# Side-chain swaps in a nanobody against Porphyromonas structural protein P5

The target is structural protein P5 from Porphyromonas, or possibly one domain of it. Its site combines helical surface and neighbouring loops, rich in arginine and aromatic residues.

Target sequence: MKKSLPRGLRNNNPLNIRRTSDKWRGLAPTQSDPTFCQFIAPEWGVRAAIVILRNYQRRYHLHTLTEILHRYAPTNENHTERYIERVSTRAKIQRDVPLDLANRDLVYRLIEAMWQVECGVPGDPTAINKGLDLAGL

Starting binder, a 118-residue nanobody: QVKLEESGGGLVQAGGSLRLSCAASGSISSDYVMGWFRQAPGKEREFVADIRLDDGYPYYADSVKGRFTIYRDNYKNTVYLQMNSLKPEDTAVYYCNAMNPDSGVDYWGQGTQVTVSS

Computed backbone of the complex, before any changes:
Amino acid sequence: MKKSLPRGLRNNNPLNIRRTSDKWRGLAPTQSDPTFCQFIAPEWGVRAAIVILRNYQRRYHLHTLTEILHRYAPTNENHTERYIERVSTRAKIQRDVPLDLANRDLVYRLIEAMWQVECGVPGDPTAINKGLDLAGL
Amino acid sequence: QVKLEESGGGLVQAGGSLRLSCAASGSISSDYVMGWFRQAPGKEREFVADIRLDDGYPYYADSVKGRFTIYRDNYKNTVYLQMNSLKPEDTAVYYCNAMNPDSGVDYWGQGTQVTVSS
């Protein structure tokens, strides 16, 4: 029996973006989670995740799903490997092929698959599409 | 907040060398990448080189590979760009940049002029 929503859904942060000293667009005025950002709506969390993935490509020079997820979800090798396999399978993305982060359909599938891994439920199409729009896709 | 101060620009003859410095202060951490972009008159700002502060992994634009070397001094929170075999097409304002890719916020220096005469 579920007693509460997954943490990412409670925070309007379905990709579980961690707090930093910098401030994202769309943060809620109060931040009650000690680890993860809280957004005013989930599309802002989606936008922030897309920005992170782009910055991984542009500034960490990480181009494949494998490379990106080792940075995004670095907990341990077994956890990260399972995360990669789940996303690769669900999003139908080959794990060692360079990603085209300008391709809206690919980014939709990537974000949706990551949402499922992070929250344990399918990603909300409305929130994802709004987040893609906010990120300029 | 991160503040960046550049130095080391100037006038140099083709084939010469310069070293640019960028000192970071404020909330800089090992999660940041620091690097250099340049902008020539009438052109868009372009990437030159950057370096990850956690492991020192450098990356270079094709146009500068083999001539420029980026390196860091974490004690001073400073990044250096050694520019060798300079060409007139390297003439530009060079801007230091710092970014934490997990936060999506860029910080920029004021720019330093590099002029390479023939």

Numbering is sequential along each chain and follows no antibody scheme. Of the binder's recognition loops, CDR1 and CDR2 together initially meet target Asp22, Arg59, Tyr60, His61 and Arg71, while CDR3 shares much of this surface and also reaches Asn55 and Tyr56.

All structures and binding effects here are predicted by computation, not measured. Each mutant is built on, and compared with, the best design so far, called the incumbent.

## N100T

Q: Up, down or flat: where does N100T send binding?

A: Far down, in the prediction. Binder Asn100, in CDR3, only grazes target Thr20 and Asp22, yet the mutant has no reliable bound structure. Such light contacts do not explain the loss; branched threonine may distort the loop.

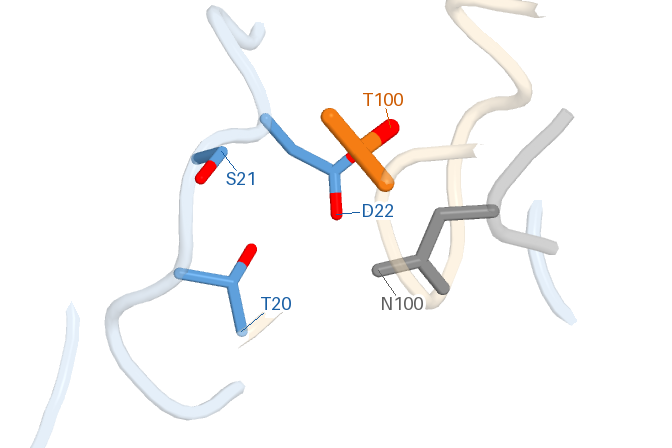
N100T near target Thr20, Ser21 and Asp22, with the old side chain gray, the new one orange and target residues blue. Each close-up shows one of several predicted models, with close polar atoms joined by dashes; the text goes by what most predictions agree on, which may be fewer bonds.

## G104D

Q: Tell me whether G104D affects how the binder holds the target.

A: It seems to: predicted binding improves greatly, making this the incumbent. CDR3's Gly104 only brushes the target. Aspartate rests against target Trp24, hydrogen-bonds to the Arg25 backbone and forms a salt bridge with Arg47. Engaging this positive residue probably helps outweigh losses elsewhere, including binder Asp31's bridge to target Arg71.

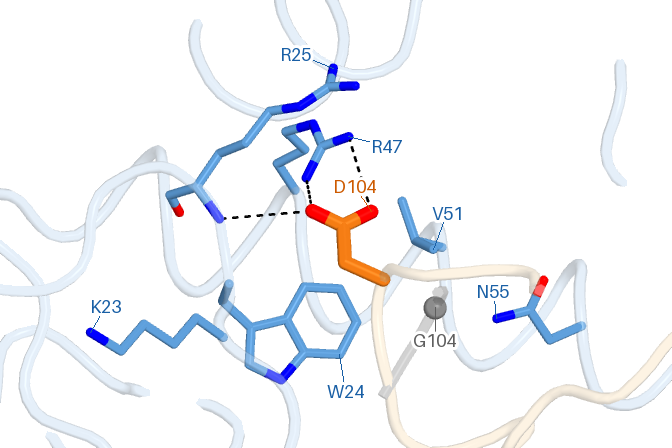
G104D beside target Trp24, Arg25 and Arg47.

## Y32S/P101L/D102Q

Q: Predict the effect of Y32S/P101L/D102Q on complex formation.

A: It is predicted to be strongly disfavoured. In CDR1, Ser32 loses tyrosine's hydrogen bond to target Asp22. In CDR3, Leu101 keeps proline's contacts, but Gln102 leaves target Tyr56 and Arg71 for Ile52. The lost polar contacts may matter, though no single swap can be blamed.

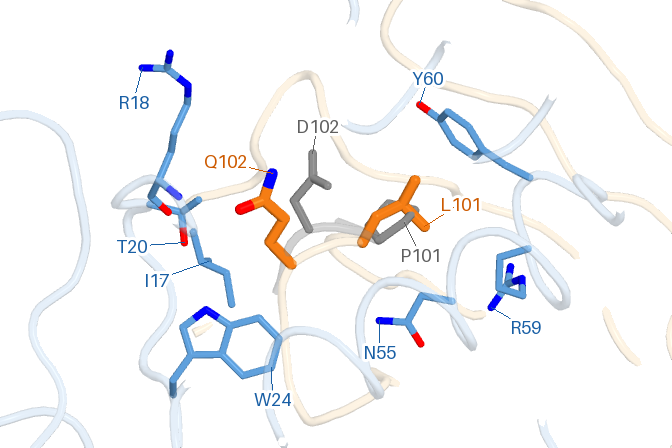
P101L/D102Q with target Trp24, Asn55, Arg59 and Tyr60.

## D50Y/R52F/D54Y

Q: Does D50Y/R52F/D54Y make the binder stickier?

A: No, it is modelled as far less sticky, with no dependable placement. In the incumbent's CDR2, Asp50 and Asp54 pair with target Arg59 and Arg71 respectively, and binder Arg52 lies against target Tyr60. Bulky, neutral rings cannot replace those salt bridges, a likely source of trouble.

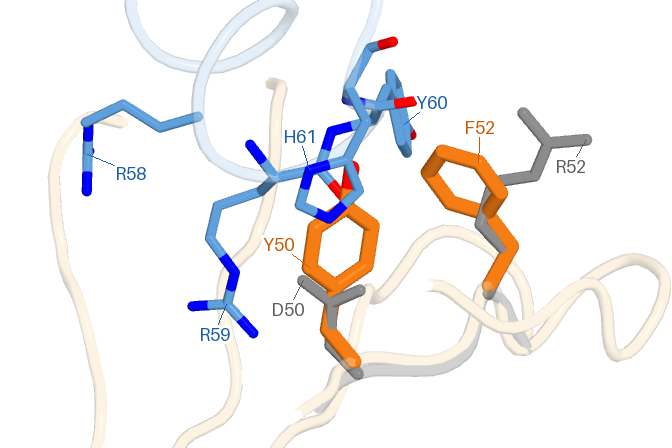
D50Y/R52F overlaid on the incumbent's pose, near target Arg59, Tyr60 and His61.

## D50M

Q: Could you kindly tell me whether D50M improves affinity?

A: No, predicted affinity drops steeply. Binder Asp50 forms a salt bridge with target Arg59 and a hydrogen bond with His61, whereas methionine merely leans on Arg59. New contacts elsewhere, including a bridge from binder Asp106 to target Arg59, do not compensate, suggesting that the acid is needed at this particular spot.

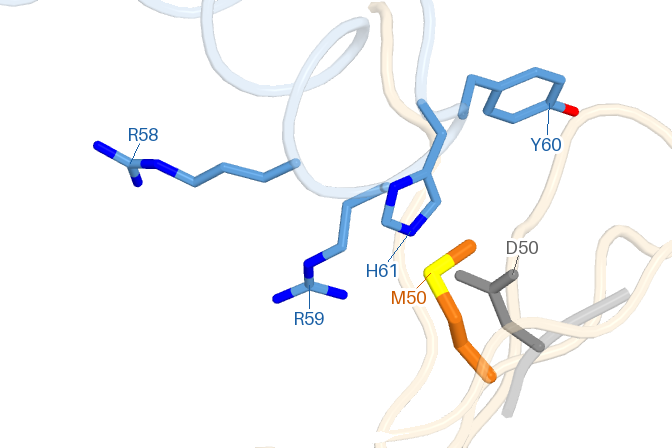
D50M beside target Arg59 and His61.

## P101M

Q: Is the binder worse than the incumbent after P101M?

A: Yes, it is predicted to bind worse. Methionine retains this CDR3 proline's contacts with target Asn55, Tyr56 and Tyr60 and adds Arg59, but neighbouring binder Asp102 lets go of target Tyr56. Proline's rigid ring may hold the loop in a useful shape.

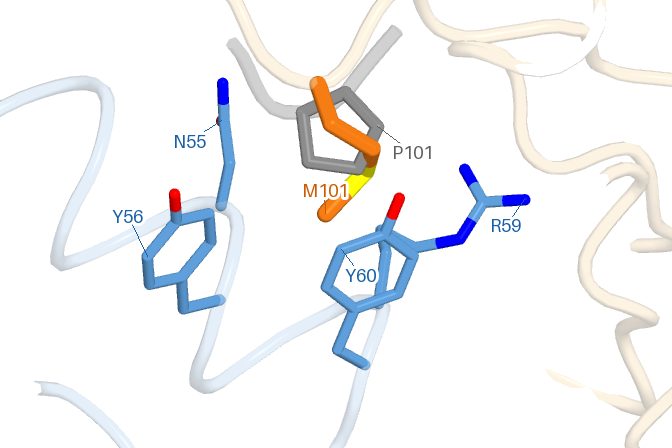
P101M among target Asn55, Tyr56, Arg59 and Tyr60.

## D102N

Q: Does binding go up, go down or stay flat with D102N?

A: Up, as computed, and the swap joins G104D in the incumbent. Binder Asn102 still packs against and hydrogen-bonds to target Tyr56 but gives up the salt bridge to Arg71, while binder Arg52 gains a hydrogen bond to the target's Tyr60 backbone. Charge appears dispensable here, although the contacts do not fully explain the gain.

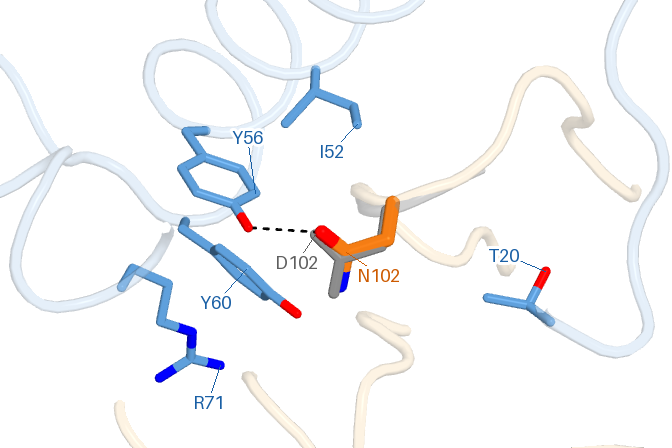
D102N near target Tyr56, Tyr60 and Arg71.

## D54G/S103K/D104S

Q: Tell me whether D54G/S103K/D104S alters binding.

A: It seems to: predicted binding weakens sharply, and no trustworthy complex emerges. The binder loses the acids that pair with target Arg71 and Arg47, and lysine replaces a small serine beside target Asp22. A more positive binder plausibly suits this arginine-rich site poorly.

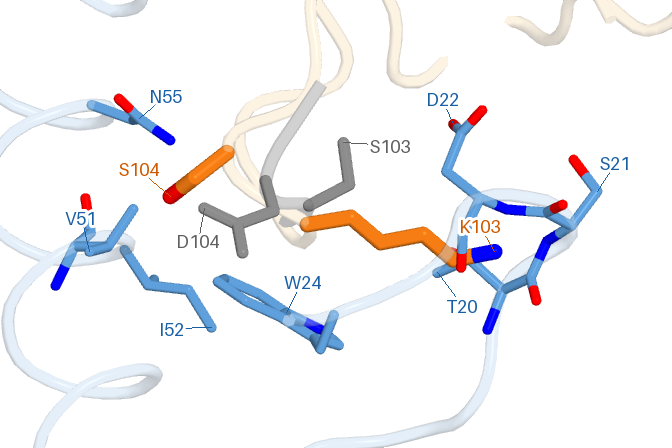
S103K/D104S overlaid on the incumbent's pose, near target Asp22, Trp24 and Asn55.

## P101F

Q: What do you predict P101F does to complex formation?

A: Formation is expected to be heavily disfavoured. Like methionine, phenylalanine keeps proline's contacts and adds target Arg59, while binder residue 102 again loses target Tyr56. The repetition suggests that extra packing here comes at the expense of the neighbour's fit.

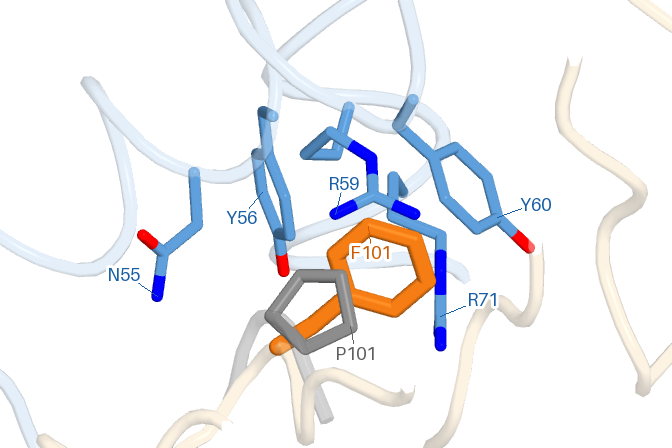
P101F among target Asn55, Tyr56, Arg59 and Tyr60.

## Y59N/P101T/D104W

Q: Is the binder stickier with Y59N/P101T/D104W?

A: No, much less sticky by prediction, and its position is uncertain. The swaps remove the CDR2 tyrosine lying against target His61, the CDR3 proline and the acid paired with target Arg47. Any of these losses, or tryptophan's bulk, could be responsible.

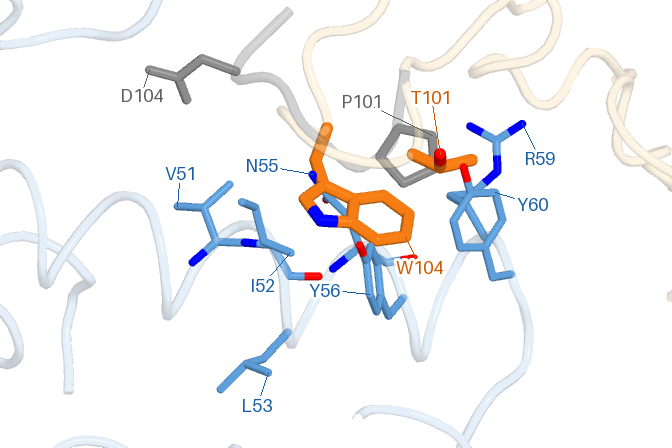
P101T/D104W overlaid on the incumbent's pose, near target Val51, Asn55 and Tyr56.

## G35W/Y59Q/S103L

Q: I'd be obliged to know whether G35W/Y59Q/S103L improves affinity.

A: No, computed affinity falls a long way, with no convincing bound arrangement. CDR1's Gly35 skims target Arg59, binder Tyr59 meets target His61, and binder Ser103 sits against target Asp22. Enlarging the small residues may crowd the interface or fold, while glutamine forfeits aromatic packing.

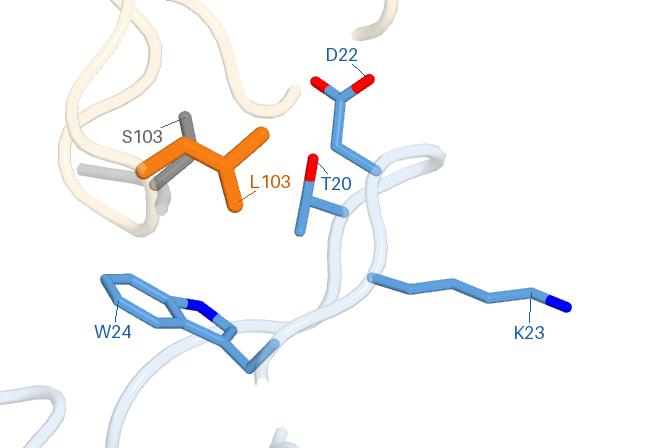
S103L near target Thr20, Asp22, Lys23 and Trp24.

## G35V/D50S/P101S

Q: Does G35V/D50S/P101S leave a worse binder than the incumbent?

A: Yes, far worse in the prediction, which yields no credible complex. Besides enlarging binder Gly35, the mutant removes the Asp50 acid that holds target Arg59 and His61, along with CDR3's proline. The result agrees with the single swaps at binder positions 50 and 101.

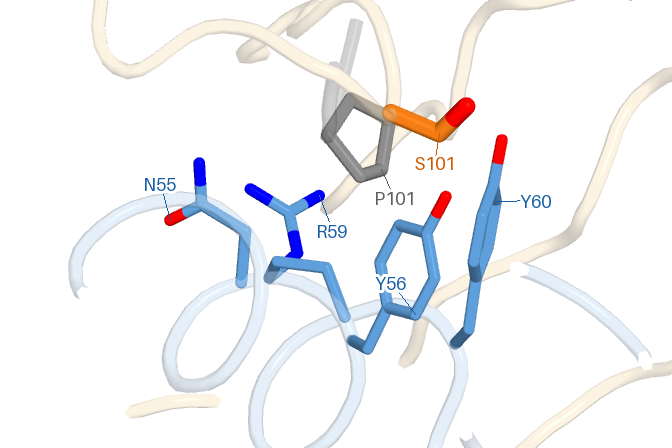
P101S overlaid on the incumbent's pose, among target Asn55, Tyr56, Arg59 and Tyr60.

## R52S

Q: Answer with up, down or flat: how does R52S affect binding?

A: Roughly flat, as predicted, so the incumbent stays. Binder Arg52 packs against target Tyr60 and hydrogen-bonds to its backbone, but sits near the positive target Arg71. Serine makes no lasting contact, so lost attraction and relieved repulsion may cancel.

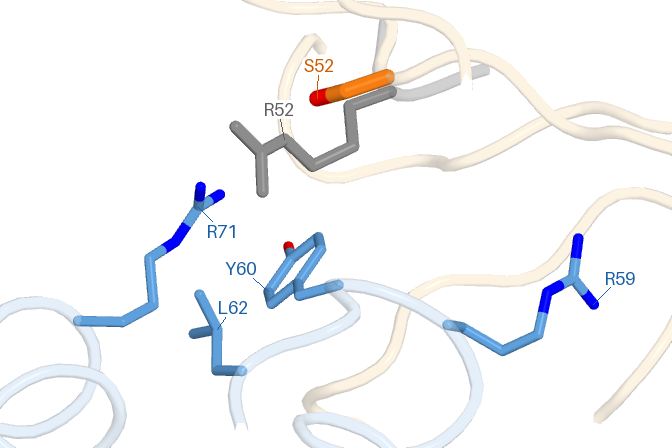
R52S near target Tyr60 and Arg71.

## S27T/Y32L/P101I

Q: Tell me whether S27T/Y32L/P101I makes a difference to binding.

A: It appears to: modelled binding is much weaker. In CDR1, position 27 still just brushes target Ser21, while Leu32 loses the hydrogen bond to target Asp22. Binder Ile101 preserves proline's contacts, yet Asn102 parts from target Tyr56. This echoes the earlier proline swaps, though the effects are not separated here.

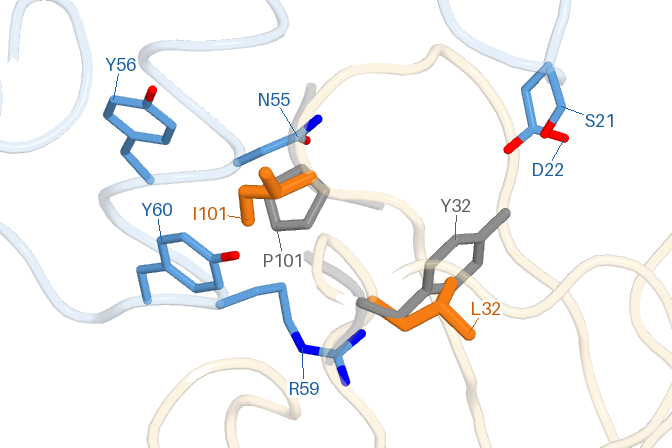
Y32L/P101I with target Asp22, Asn55, Tyr56 and Tyr60.

## N97W

Q: Predict the outcome of N97W for complex formation.

A: Formation is predicted to be disfavoured. At the base of CDR3, tryptophan replaces a hydrogen bond to target Arg59 with packing. That arginine also loses its contact with the binder's framework Phe37 and its salt bridge to binder Asp50, so the large ring probably intrudes on an existing network.

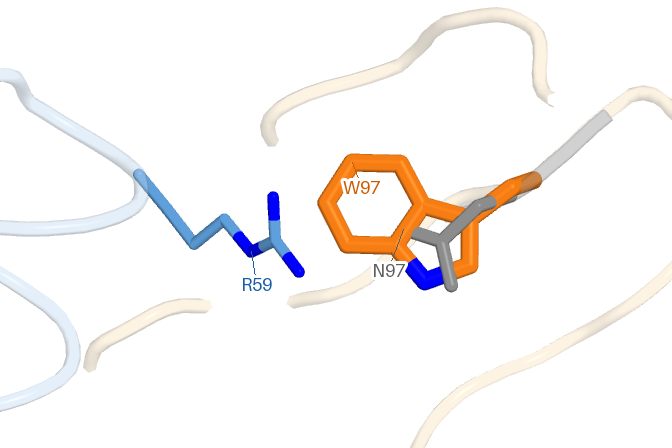
N97W beside target Arg59.

## N97D/D104E/D106E

Q: Does N97D/D104E/D106E make the binder stickier?

A: Yes, it is predicted to be stickier, and it becomes the incumbent. Binder positions 97 and 106 both form salt bridges with target Arg59, replacing a hydrogen bond and a glancing contact respectively. Binder Glu104 maintains the contacts with target Trp24, Arg25 and Arg47. Better charge pairing is a plausible cause, but no swap earns the credit alone.

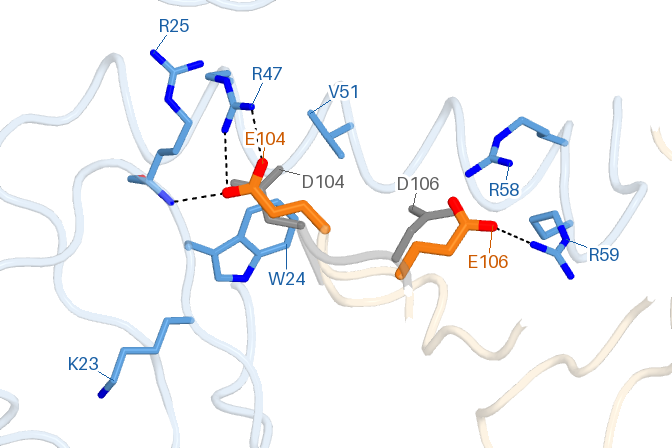
D104E/D106E with target Trp24, Arg25, Arg47 and Arg59.

## M99I

Q: Would you please tell me whether M99I improves affinity?

A: No, expected affinity is about steady, and methionine stays. CDR3's Met99 touches target Asn55 and Arg59, while isoleucine reaches only Arg59. Packing against Asn55 from this position seems to add little.

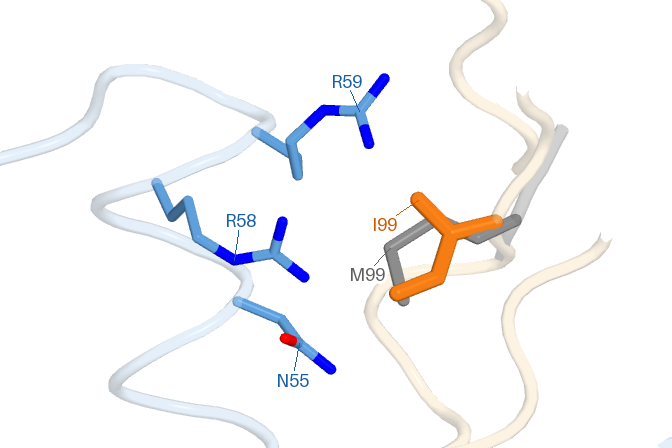
M99I near target Asn55, Arg58 and Arg59.

## Y59F/P101R/S103A

Q: Is Y59F/P101R/S103A a worse binder than the incumbent?

A: Yes, it is predicted to bind far worse, with no well-defined complex. Binder Tyr59 loses its hydroxyl near target His61, and alanine cannot reproduce binder Ser103's hydrogen bond to target Asp22. Arginine in place of proline may also loosen CDR3 and repel the target's arginines.

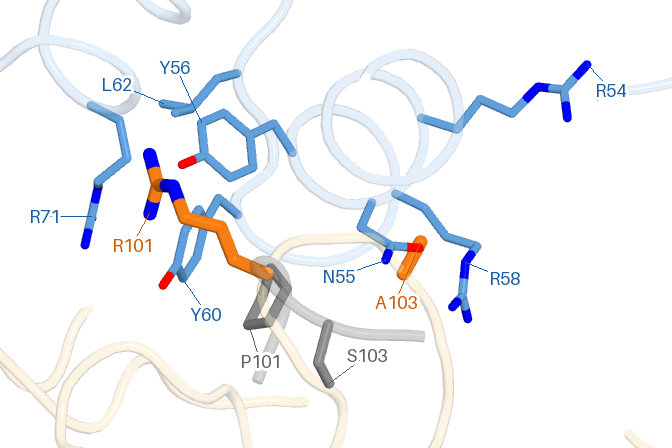
P101R/S103A overlaid on the incumbent's pose, near target Asn55, Tyr56, Tyr60 and Arg71.

## The resulting design

The best design overall is N97D/D102N/G104E/D106E relative to the start, with position 104 arriving by way of aspartate. It is predicted to bind far better than the starting nanobody, and its interface is modelled with confidence.

Final sequence: QVKLEESGGGLVQAGGSLRLSCAASGSISSDYVMGWFRQAPGKEREFVADIRLDDGYPYYADSVKGRFTIYRDNYKNTVYLQMNSLKPEDTAVYYCDAMNPNSEVEYWGQGTQVTVSS

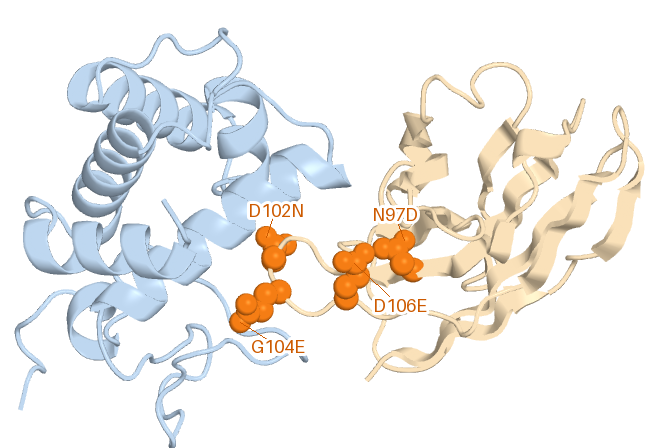
The whole final complex, with the target pale blue, the binder pale orange and side chains that differ from the start as orange spheres.

## What this target wants from a binder

The predictions favour acids placed against the target's arginines. Binder Asp50, Asp97 and Glu106 surround target Arg59, with the clearest evidence for Asp50. At binder position 104, either aspartate or glutamate reaches target Arg47 while lying against Trp24.

Along target Asn55, Tyr56 and Tyr60, they favour proline at binder position 101, followed by an asparagine that keeps hold of target Tyr56. Binder Asn100 is worth keeping despite its sparse contacts. Binder Asp54, Tyr59 and Ser103 supply an acid, a ring and a small polar group, though they are tested only in combinations. Binder positions 52 and 99 tolerate serine and isoleucine respectively.

The predictions argue against replacing binder Pro101, removing the acid at 50 or 104, and putting a bulky ring at 97. Added packing tends not to pay here when it costs a neighbour its hydrogen bond or salt bridge.